# Side chains at the interface of a minibinder and AdaA

The target was the bifunctional transcriptional activator/DNA repair enzyme AdaA from Streptococcus.

Target sequence: MMALGHMAEDWEWEAIKSNNSDYDTFFWYAVRSTGIFCRPSCASRLPKKENVTIFQKAEQAVEAGYRPCKRCRPLGKPVSKEEWVEEIDHILKEYFQQSLTLNDLAFMAKGSESYLRHVYKSVTGKTPQERLRELRLEYSKEILINTNLSIQEVAEHSGGLHAAYFAKLFRKTYGVSPMEYRKRHYK

Starting binder: NQAEIERRMQELRRQIFELLRRHAELKQALAAARGSSSRIRRYYFRQTFRTFMRIARTMQQFYALKNQQ

In silico complex, binder last:
């Protein structure tokens, strides 16, 4: 039987004290005196460390009898394929400019690569890589018309793409080269 | 064995603290770089993202070991 919770490690406690939302998906904390559990970033009054129990999953805090905090709403995790796809899409929108592999995406979304690809395609009709490519190309259009950055710089800003590959992909998608697109829309 | 698990967990605690400190420094550097060239801003953004991903993976390793205890 899996243990329901544990005493806070020093690093978990530091994340709670700092209200750092970067770690809101890694663990949850419950406060014995209030019977409520929260995300690390919760704006509520800082509890005494000795009253804190850490849960690796929000559902474990519920199983242990804690209620979700109404302020930080720690149960706002996806409960369906559609909600999980929305989370994946949020990750893609946040990080499309980075070198984001399918492995990175699967890790952040807490699933396998193959399952993530399958579910995402079944819901959206596209693979995550196809969606990522679309986000990068849409962003590149904005950069092309709003700046005078070189095509190489535009490709690099749009996800670290090699310029030749970027130009080929852009033409395949939009029917014109990046330079021609800029020429037509840059005013 | 339990002694090996505890030794590895102690190493992961040290790594997590280092990565958290580094991540905070990079976020501050990224914020300070708003007036810098696009190359400098992109450098800090990439380093911040890489460090965050290492934190995520290191925390997962820690919890995997903790669950074996």
């Amino acid at each position: 039987m899996m243990a329901l919770g544990h005493m806070a490690e020093d690093w978990e406690w530091e994340a709670i004290k700092s209200n750092n939302s970067d770690y809101d998906t890694f663990f949850w904390y419950a406060v014995r005196s209030t019977g409520i559990f929260c995300r690390p970033s919760c704006a509520s009054r800082l509890p005494k460390k000795e009253n804190v129990t850490i849960f690796q999953k929000a559902e474990q805090a519920v199983e242990a009898g804690y209620r979700p905090c109404k302020r930080c709403r720690p149960l706002g995790k996806p409960v369906s394929k559609e909600e999980w796809v929305e989370e994946i899409d949020h990750i893609l929108k946040e990080y499309f400019q980075q070198s984001l592999t399918l492995n990175d995406l699967a890790f952040m979304a807490k699933g396998s690569e193959s399952y993530l690809r399958h579910v995402y395609k079944s819901v959206t009709g596209k693979t995550p890589q196809e969606r990522l490519r679309e986000l990068r190309l849409e962003y590149s259009k904005e950069i092309l018309i709003n700046t005078n950055l070189s095509i190489q710089e535009v490709a690099e800003h749009s996800g670290g793409l090699h310029a030749a590959y970027f130009a080929k992909l852009f033409r395949k998608t939009y029917g014109v080269s990046p330079m021609e697109y800029r020429k037509r829309h840059y005013k | 064995n339990q002694a090996e698990i505890e030794r590895r967990m102690q190493e992961l605690r040290r790594q997590i603290f280092e990565l958290l400190r580094r991540h905070a420094e990079l976020k501050q550097a990224l914020a300070a770089a708003r007036g810098s060239s696009s190359r400098i801003r992109r450098y800090y953004f990439r380093q911040t993202f890489r460090t965050f991903m290492r934190i995520a993976r290191t925390m997962q390793q820690f919890y995997a070991l903790k669950n074996q205890q």

All structures and binding outcomes here were computed, and none was measured in an experiment.

## The target's aromatic residues and their surroundings

The predicted effect of A56->Y on binding, judged against the starting design, was neutral. On binder helix 2, alanine lay against target F26 and F107, and the much larger tyrosine met the same two rings. Binder F52 gained contact with target F107, while binder H23 lost its hydrogen bond to target Y23. The starting design remained the current lead.

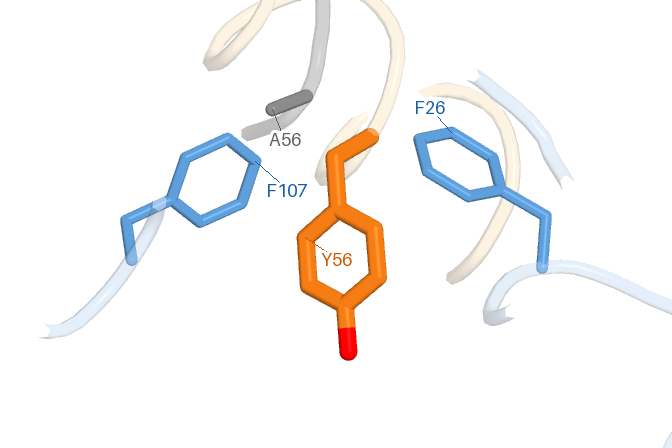
A56->Y beside target F26 and F107, with the old side chain in gray, the new one in orange and target residues in blue. The close-ups each come from a single predicted structure, whose polar contacts are dashed; the discussion ignores those that don't recur across predictions.

The I16->D mutant was predicted to associate far less readily than the current lead. Isoleucine on binder helix 1 had rested against target W11. The mutant could not be placed reliably, so its contacts were unknown, but a short, charged side chain was probably a poor substitute for a hydrophobic one against that indole ring.

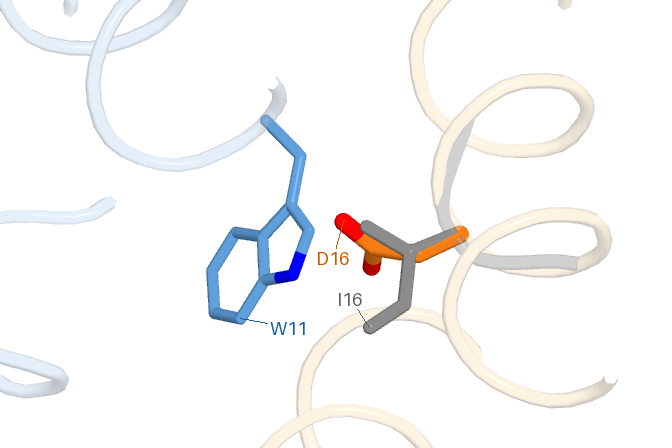
I16->D near target W11, with the mutant laid onto the earlier design's pose.

With R57->V in place, computed binding stayed about level. The helix 2 arginine had only grazed target N103 and D104, and valine found no consistent partner. Binder S38 and R41 picked up contacts in the area of target E156 and H157, without evident benefit.

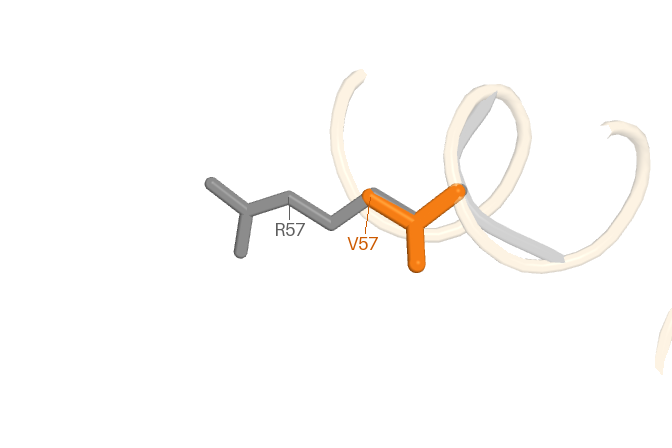
R57->V, with the old binder laid onto the new pose and no target residue close enough to draw.

F49->Q was worth a look because it left predicted binding essentially unchanged. Phenylalanine on helix 2 had scarcely reached target M108, whereas glutamine hydrogen-bonded to the backbone of target E94 and lay against target Y95 and Q98. Binder R46 also engaged target Q98 and H157, although the binder H23 hydrogen bond disappeared. A busier interface was not necessarily a better one.

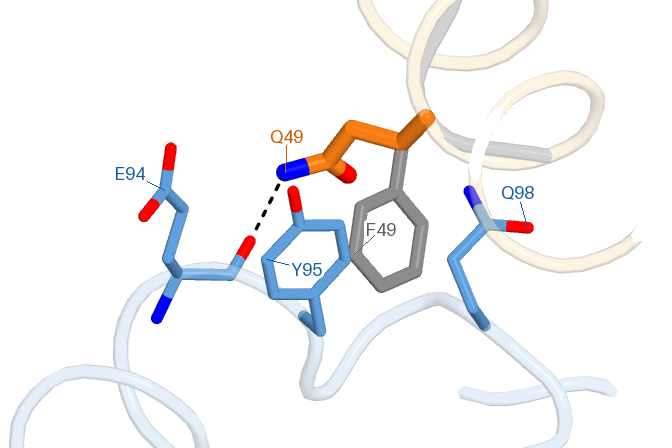
F49->Q with target E94, Y95 and Q98, the old binder laid onto the new pose.

The modelled effect of F52->R was neutral. The helix 2 phenylalanine had touched target D22 and F26. Arginine gave up the ring contact but formed a salt bridge with the aspartate, and binder H23 again lost its hydrogen bond. The new charge pair may have roughly repaid those losses.

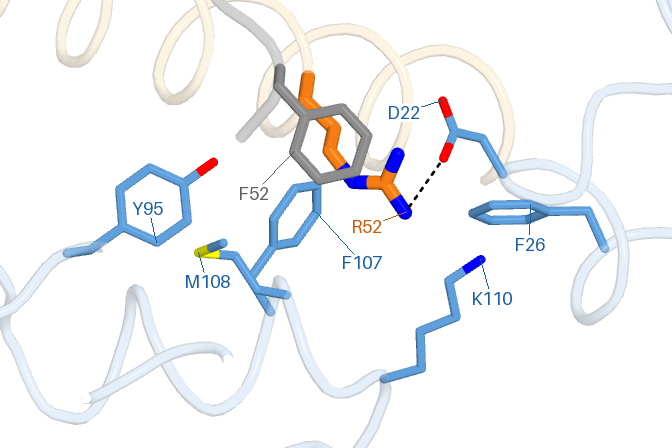
F52->R among target residues including D22, F26 and F107.

## Polar contacts and the neighbours of target W11

The N67->F mutant was expected to bind less readily than the current lead, still the starting design. Near the end of helix 2, asparagine had hydrogen-bonded to target Q56, a loop residue. A phenyl ring cannot make that bond, which may explain the decline, though no dependable model of the mutant complex emerged.

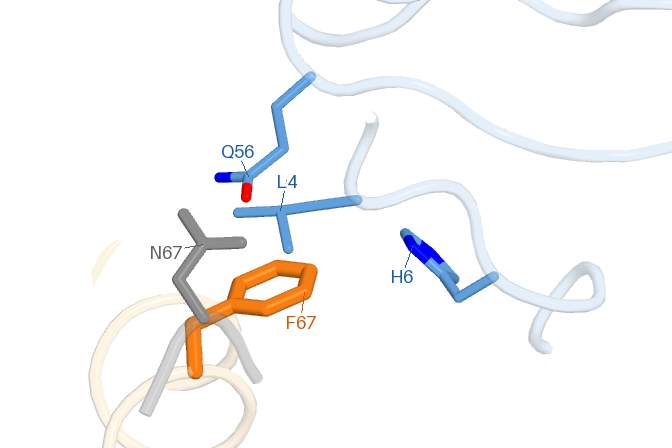
N67->F near target L4, H6 and Q56.

With H23->F/S38->N in place, predicted binding fell. Binder H23 on helix 1 had hydrogen-bonded to target Y23, while binder S38 on helix 2 had no lasting partner. The mutant's placement was uncertain, and neither substitution could be blamed alone. Other mutants had shed the same hydrogen bond without a net penalty, so its loss seemed an incomplete explanation.

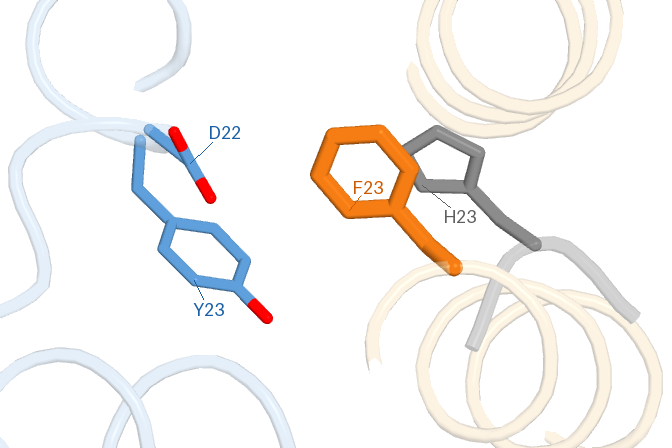
H23->F beside target D22 and Y23.

R13->M deserved attention because it hardly moved computed binding. Arginine on helix 1 had formed a salt bridge with target E9. Methionine lost the charge pairing but still touched that glutamate and also reached target W11. Farther away, binder F45, F49 and R50 gained contacts with target Q97, L100 and S99, respectively, and binder H23 lost its hydrogen bond. Gains and losses may have balanced, and the substitution was not kept.

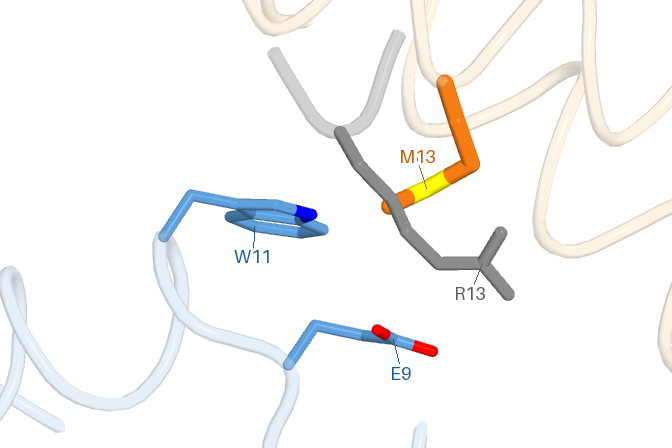
R13->M beside target E9 and W11.

The predicted effect of Y63->E was a large reduction in binding. The helix 2 tyrosine had nestled against target W11, E12 and Q56, making a hydrogen bond to the glutamate. No trustworthy pose was found for the mutant. Plausibly it suffered both from losing the ring and from bringing a negative charge close to target E12.

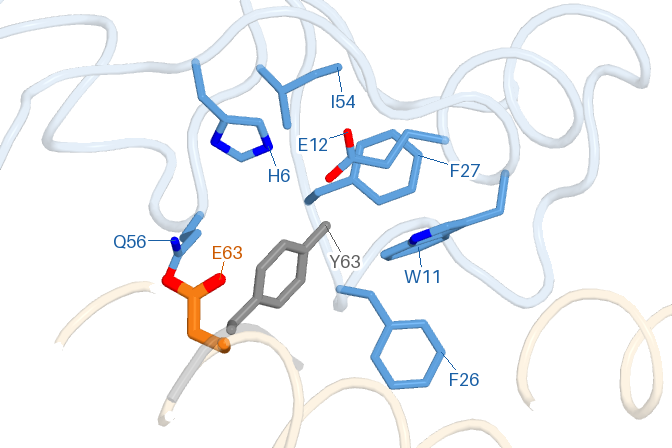
Y63->E laid onto the earlier design's pose, among target residues including W11, E12 and Q56.

The I55->L/F62->Y mutant was computed to associate less readily than the current lead. On binder helix 2, I55 had only brushed target Y23, while F62 had leaned on target E9 and W11. Both substitutions were conservative, one moving a branch point and the other adding a hydroxyl. Without a reliable pose or separate mutants, the cause stayed unresolved.

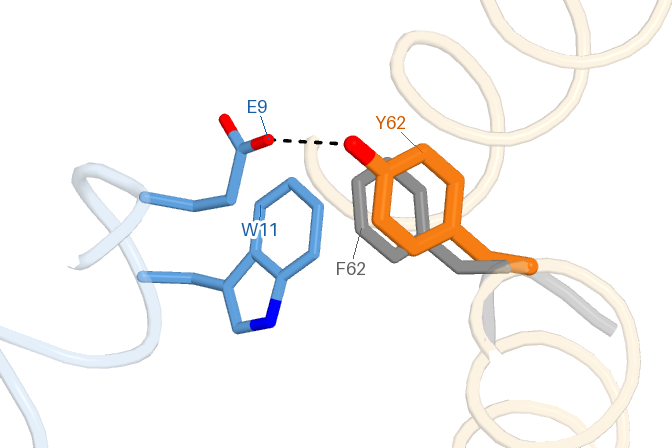
F62->Y beside target E9 and W11.

## Helix 2 along the target surface

With M59->I in place, predicted binding rose sharply, and this mutant became the current lead. Methionine had contacted target W11, Y23 and F26, and isoleucine retained the tryptophan and phenylalanine. Toward the other end of the helix, binder R42, F45 and R46 gained contacts with target H157, E94 and Q98, respectively. A compact, branched side chain has less flexibility to lose on binding and may have seated the helix better, though the local contacts alone did not explain so large a gain.

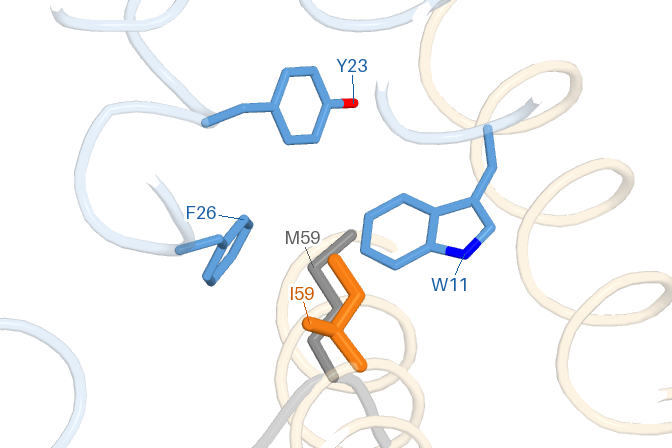
M59->I among target W11, Y23 and F26.

F45->R merited a look because it greatly impaired modelled binding relative to the new lead. Phenylalanine had spread across target E94, Y95 and Q98, of which arginine kept only Q98. Binder R46 also lost its contact with that glutamine. The lost packing apparently outweighed a new salt bridge from binder R42 to target E156 and a hydrogen bond from binder R50 to the backbone of target S99.

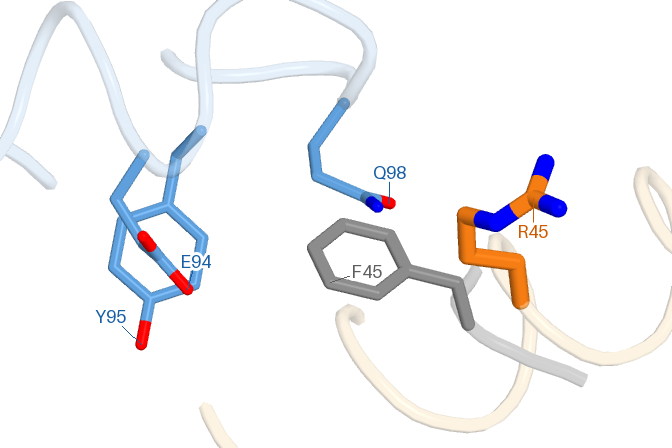
F45->R beside target E94, Y95 and Q98.

Judged against the current lead, Y63->F brought a large reduction in predicted binding. Phenylalanine preserved the ring's contacts with target H6, W11 and Q56, but neither touched nor hydrogen-bonded to target E12. Since the two side chains differ only by a hydroxyl, that group's bond to the glutamate was probably an important anchor.

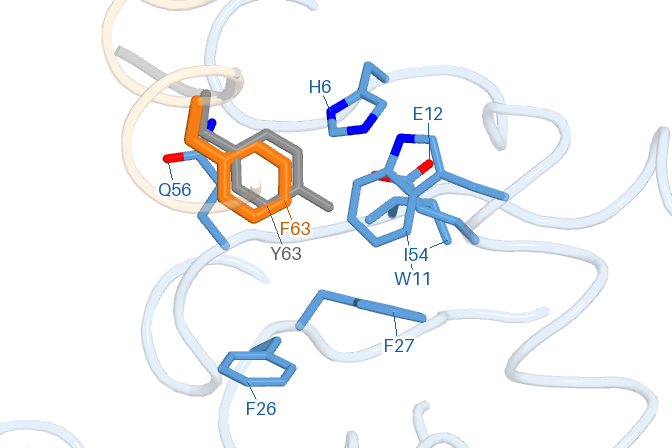
Y63->F among target residues including H6, W11, E12 and Q56.

## Helix 1 and the flank near target D104

The R13->M mutant, now built on the lead carrying M59->I, was predicted to associate far less readily than that lead. As before, methionine traded the salt bridge with target E9 for packing against target E9 and W11. This time no contacts appeared elsewhere, which may have left the loss uncompensated. A substitution tolerated in one background could thus be costly in another.

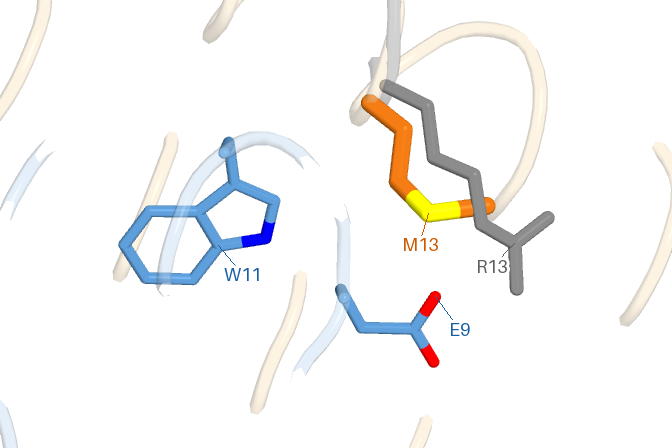
R13->M with target E9 and W11.

With F17->V in place, expected binding held roughly steady. The helix 1 phenylalanine had covered target D10, W11 and E14, whereas the smaller valine only skimmed the tryptophan. The contacts did not explain why so much packing could be spared. The current lead kept its phenylalanine.

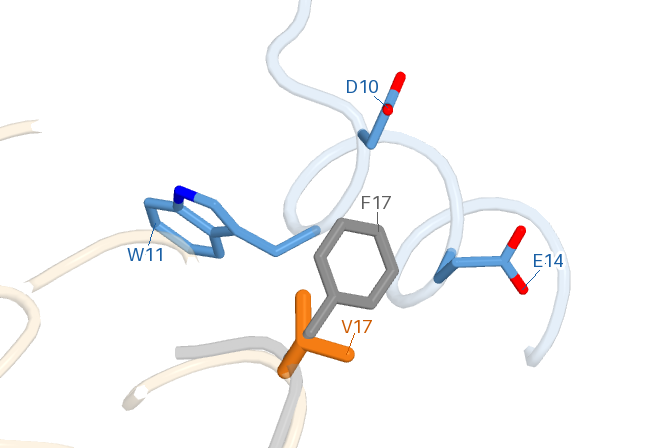
F17->V near target D10, W11 and E14.

F45->R/M53->Q was worth examining because it improved predicted binding, and both substitutions passed into the current lead. On helix 2, binder R45 made no stable contact where phenylalanine had met target E94, Y95 and Q98. Binder M53 had lain against target D104 and M108; glutamine stayed against the aspartate and hydrogen-bonded both to it and to the backbone of target S99. Binder I55 also gained target F26, while binder R42 left target H157.

F45->R alone had fared far worse on the same lead, so M53->Q evidently made the difference, perhaps because an amide suited this polar spot better than a thioether. How it would have done without F45->R was not tested.

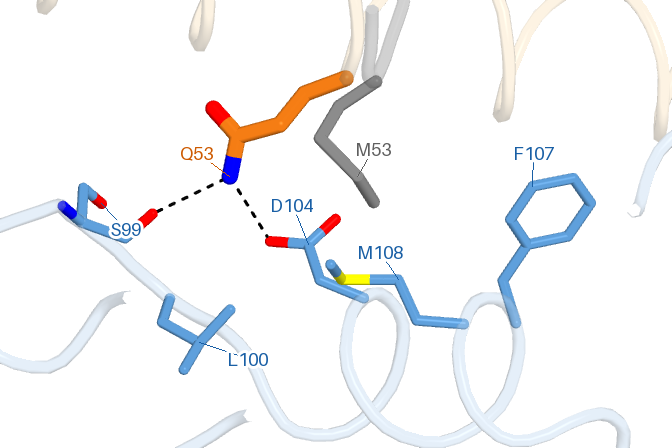
M53->Q among target S99, L100, D104, F107 and M108.

The computed effect of L20->M was an improvement in binding, and the substitution was kept. Leucine on helix 1 had touched only target Y23, while methionine extended to target W11, E14 and A15 as well. Its longer, unbranched chain probably fitted this surface more fully. The gain came despite the loss of contacts from binder F49 to target Q98 and from binder A56 to target F107, and of the hydrogen bond from binder Q53 to target S99.

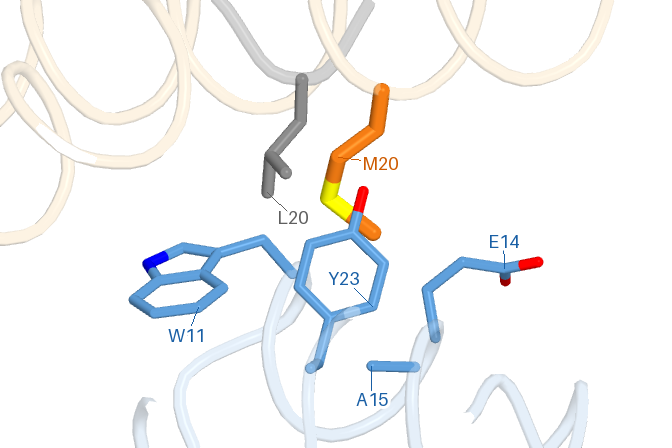
L20->M among target W11, E14, A15 and Y23.

## The interface as a whole

The best design combined L20->M/F45->R/M53->Q/M59->I. It was predicted to bind far better than the starting design, and its interface was modelled with confidence.

Final binder: NQAEIERRMQELRRQIFELMRRHAELKQALAAARGSSSRIRRYYRRQTFRTFQRIARTIQQFYALKNQQ

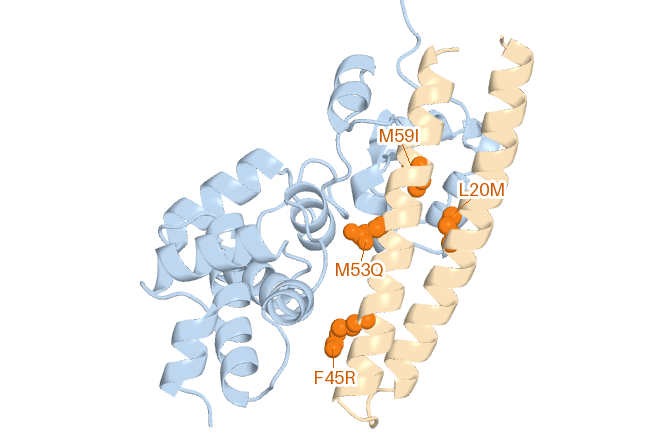
The final complex, with the target in pale blue, the binder in pale orange and side chains that differ from the start as orange spheres.

The predictions favored hydrophobic cover over target W11, Y23 and F26, supplied by binder I16, M20 and I59, with binder F52, A56 and F62 alongside. Shape appeared to matter locally, since methionine beat a branched residue at binder position 20 but lost to one at 59.

Around that core, they favored matched polar partners: binder Y63 with its hydroxyl on target E12, binder N67 on target Q56 and, once isoleucine occupied position 59, binder R13 on target E9. Glutamine at binder position 53 was preferred beside target D104, at least in the company of F45->R. Binder K27 and K66 formed salt bridges with target D22 and E9, respectively, but were never varied. Binder positions 17, 49, 52, 56 and 57 each tolerated the one substitution tried.

The binder changes to avoid, by these predictions, were aspartate at 16, glutamate or phenylalanine at 63, phenylalanine at 67, R13->M alongside M59->I, and F45->R without M53->Q. The pairs H23->F/S38->N and I55->L/F62->Y were also disfavored, with no way to assign the cost to either member.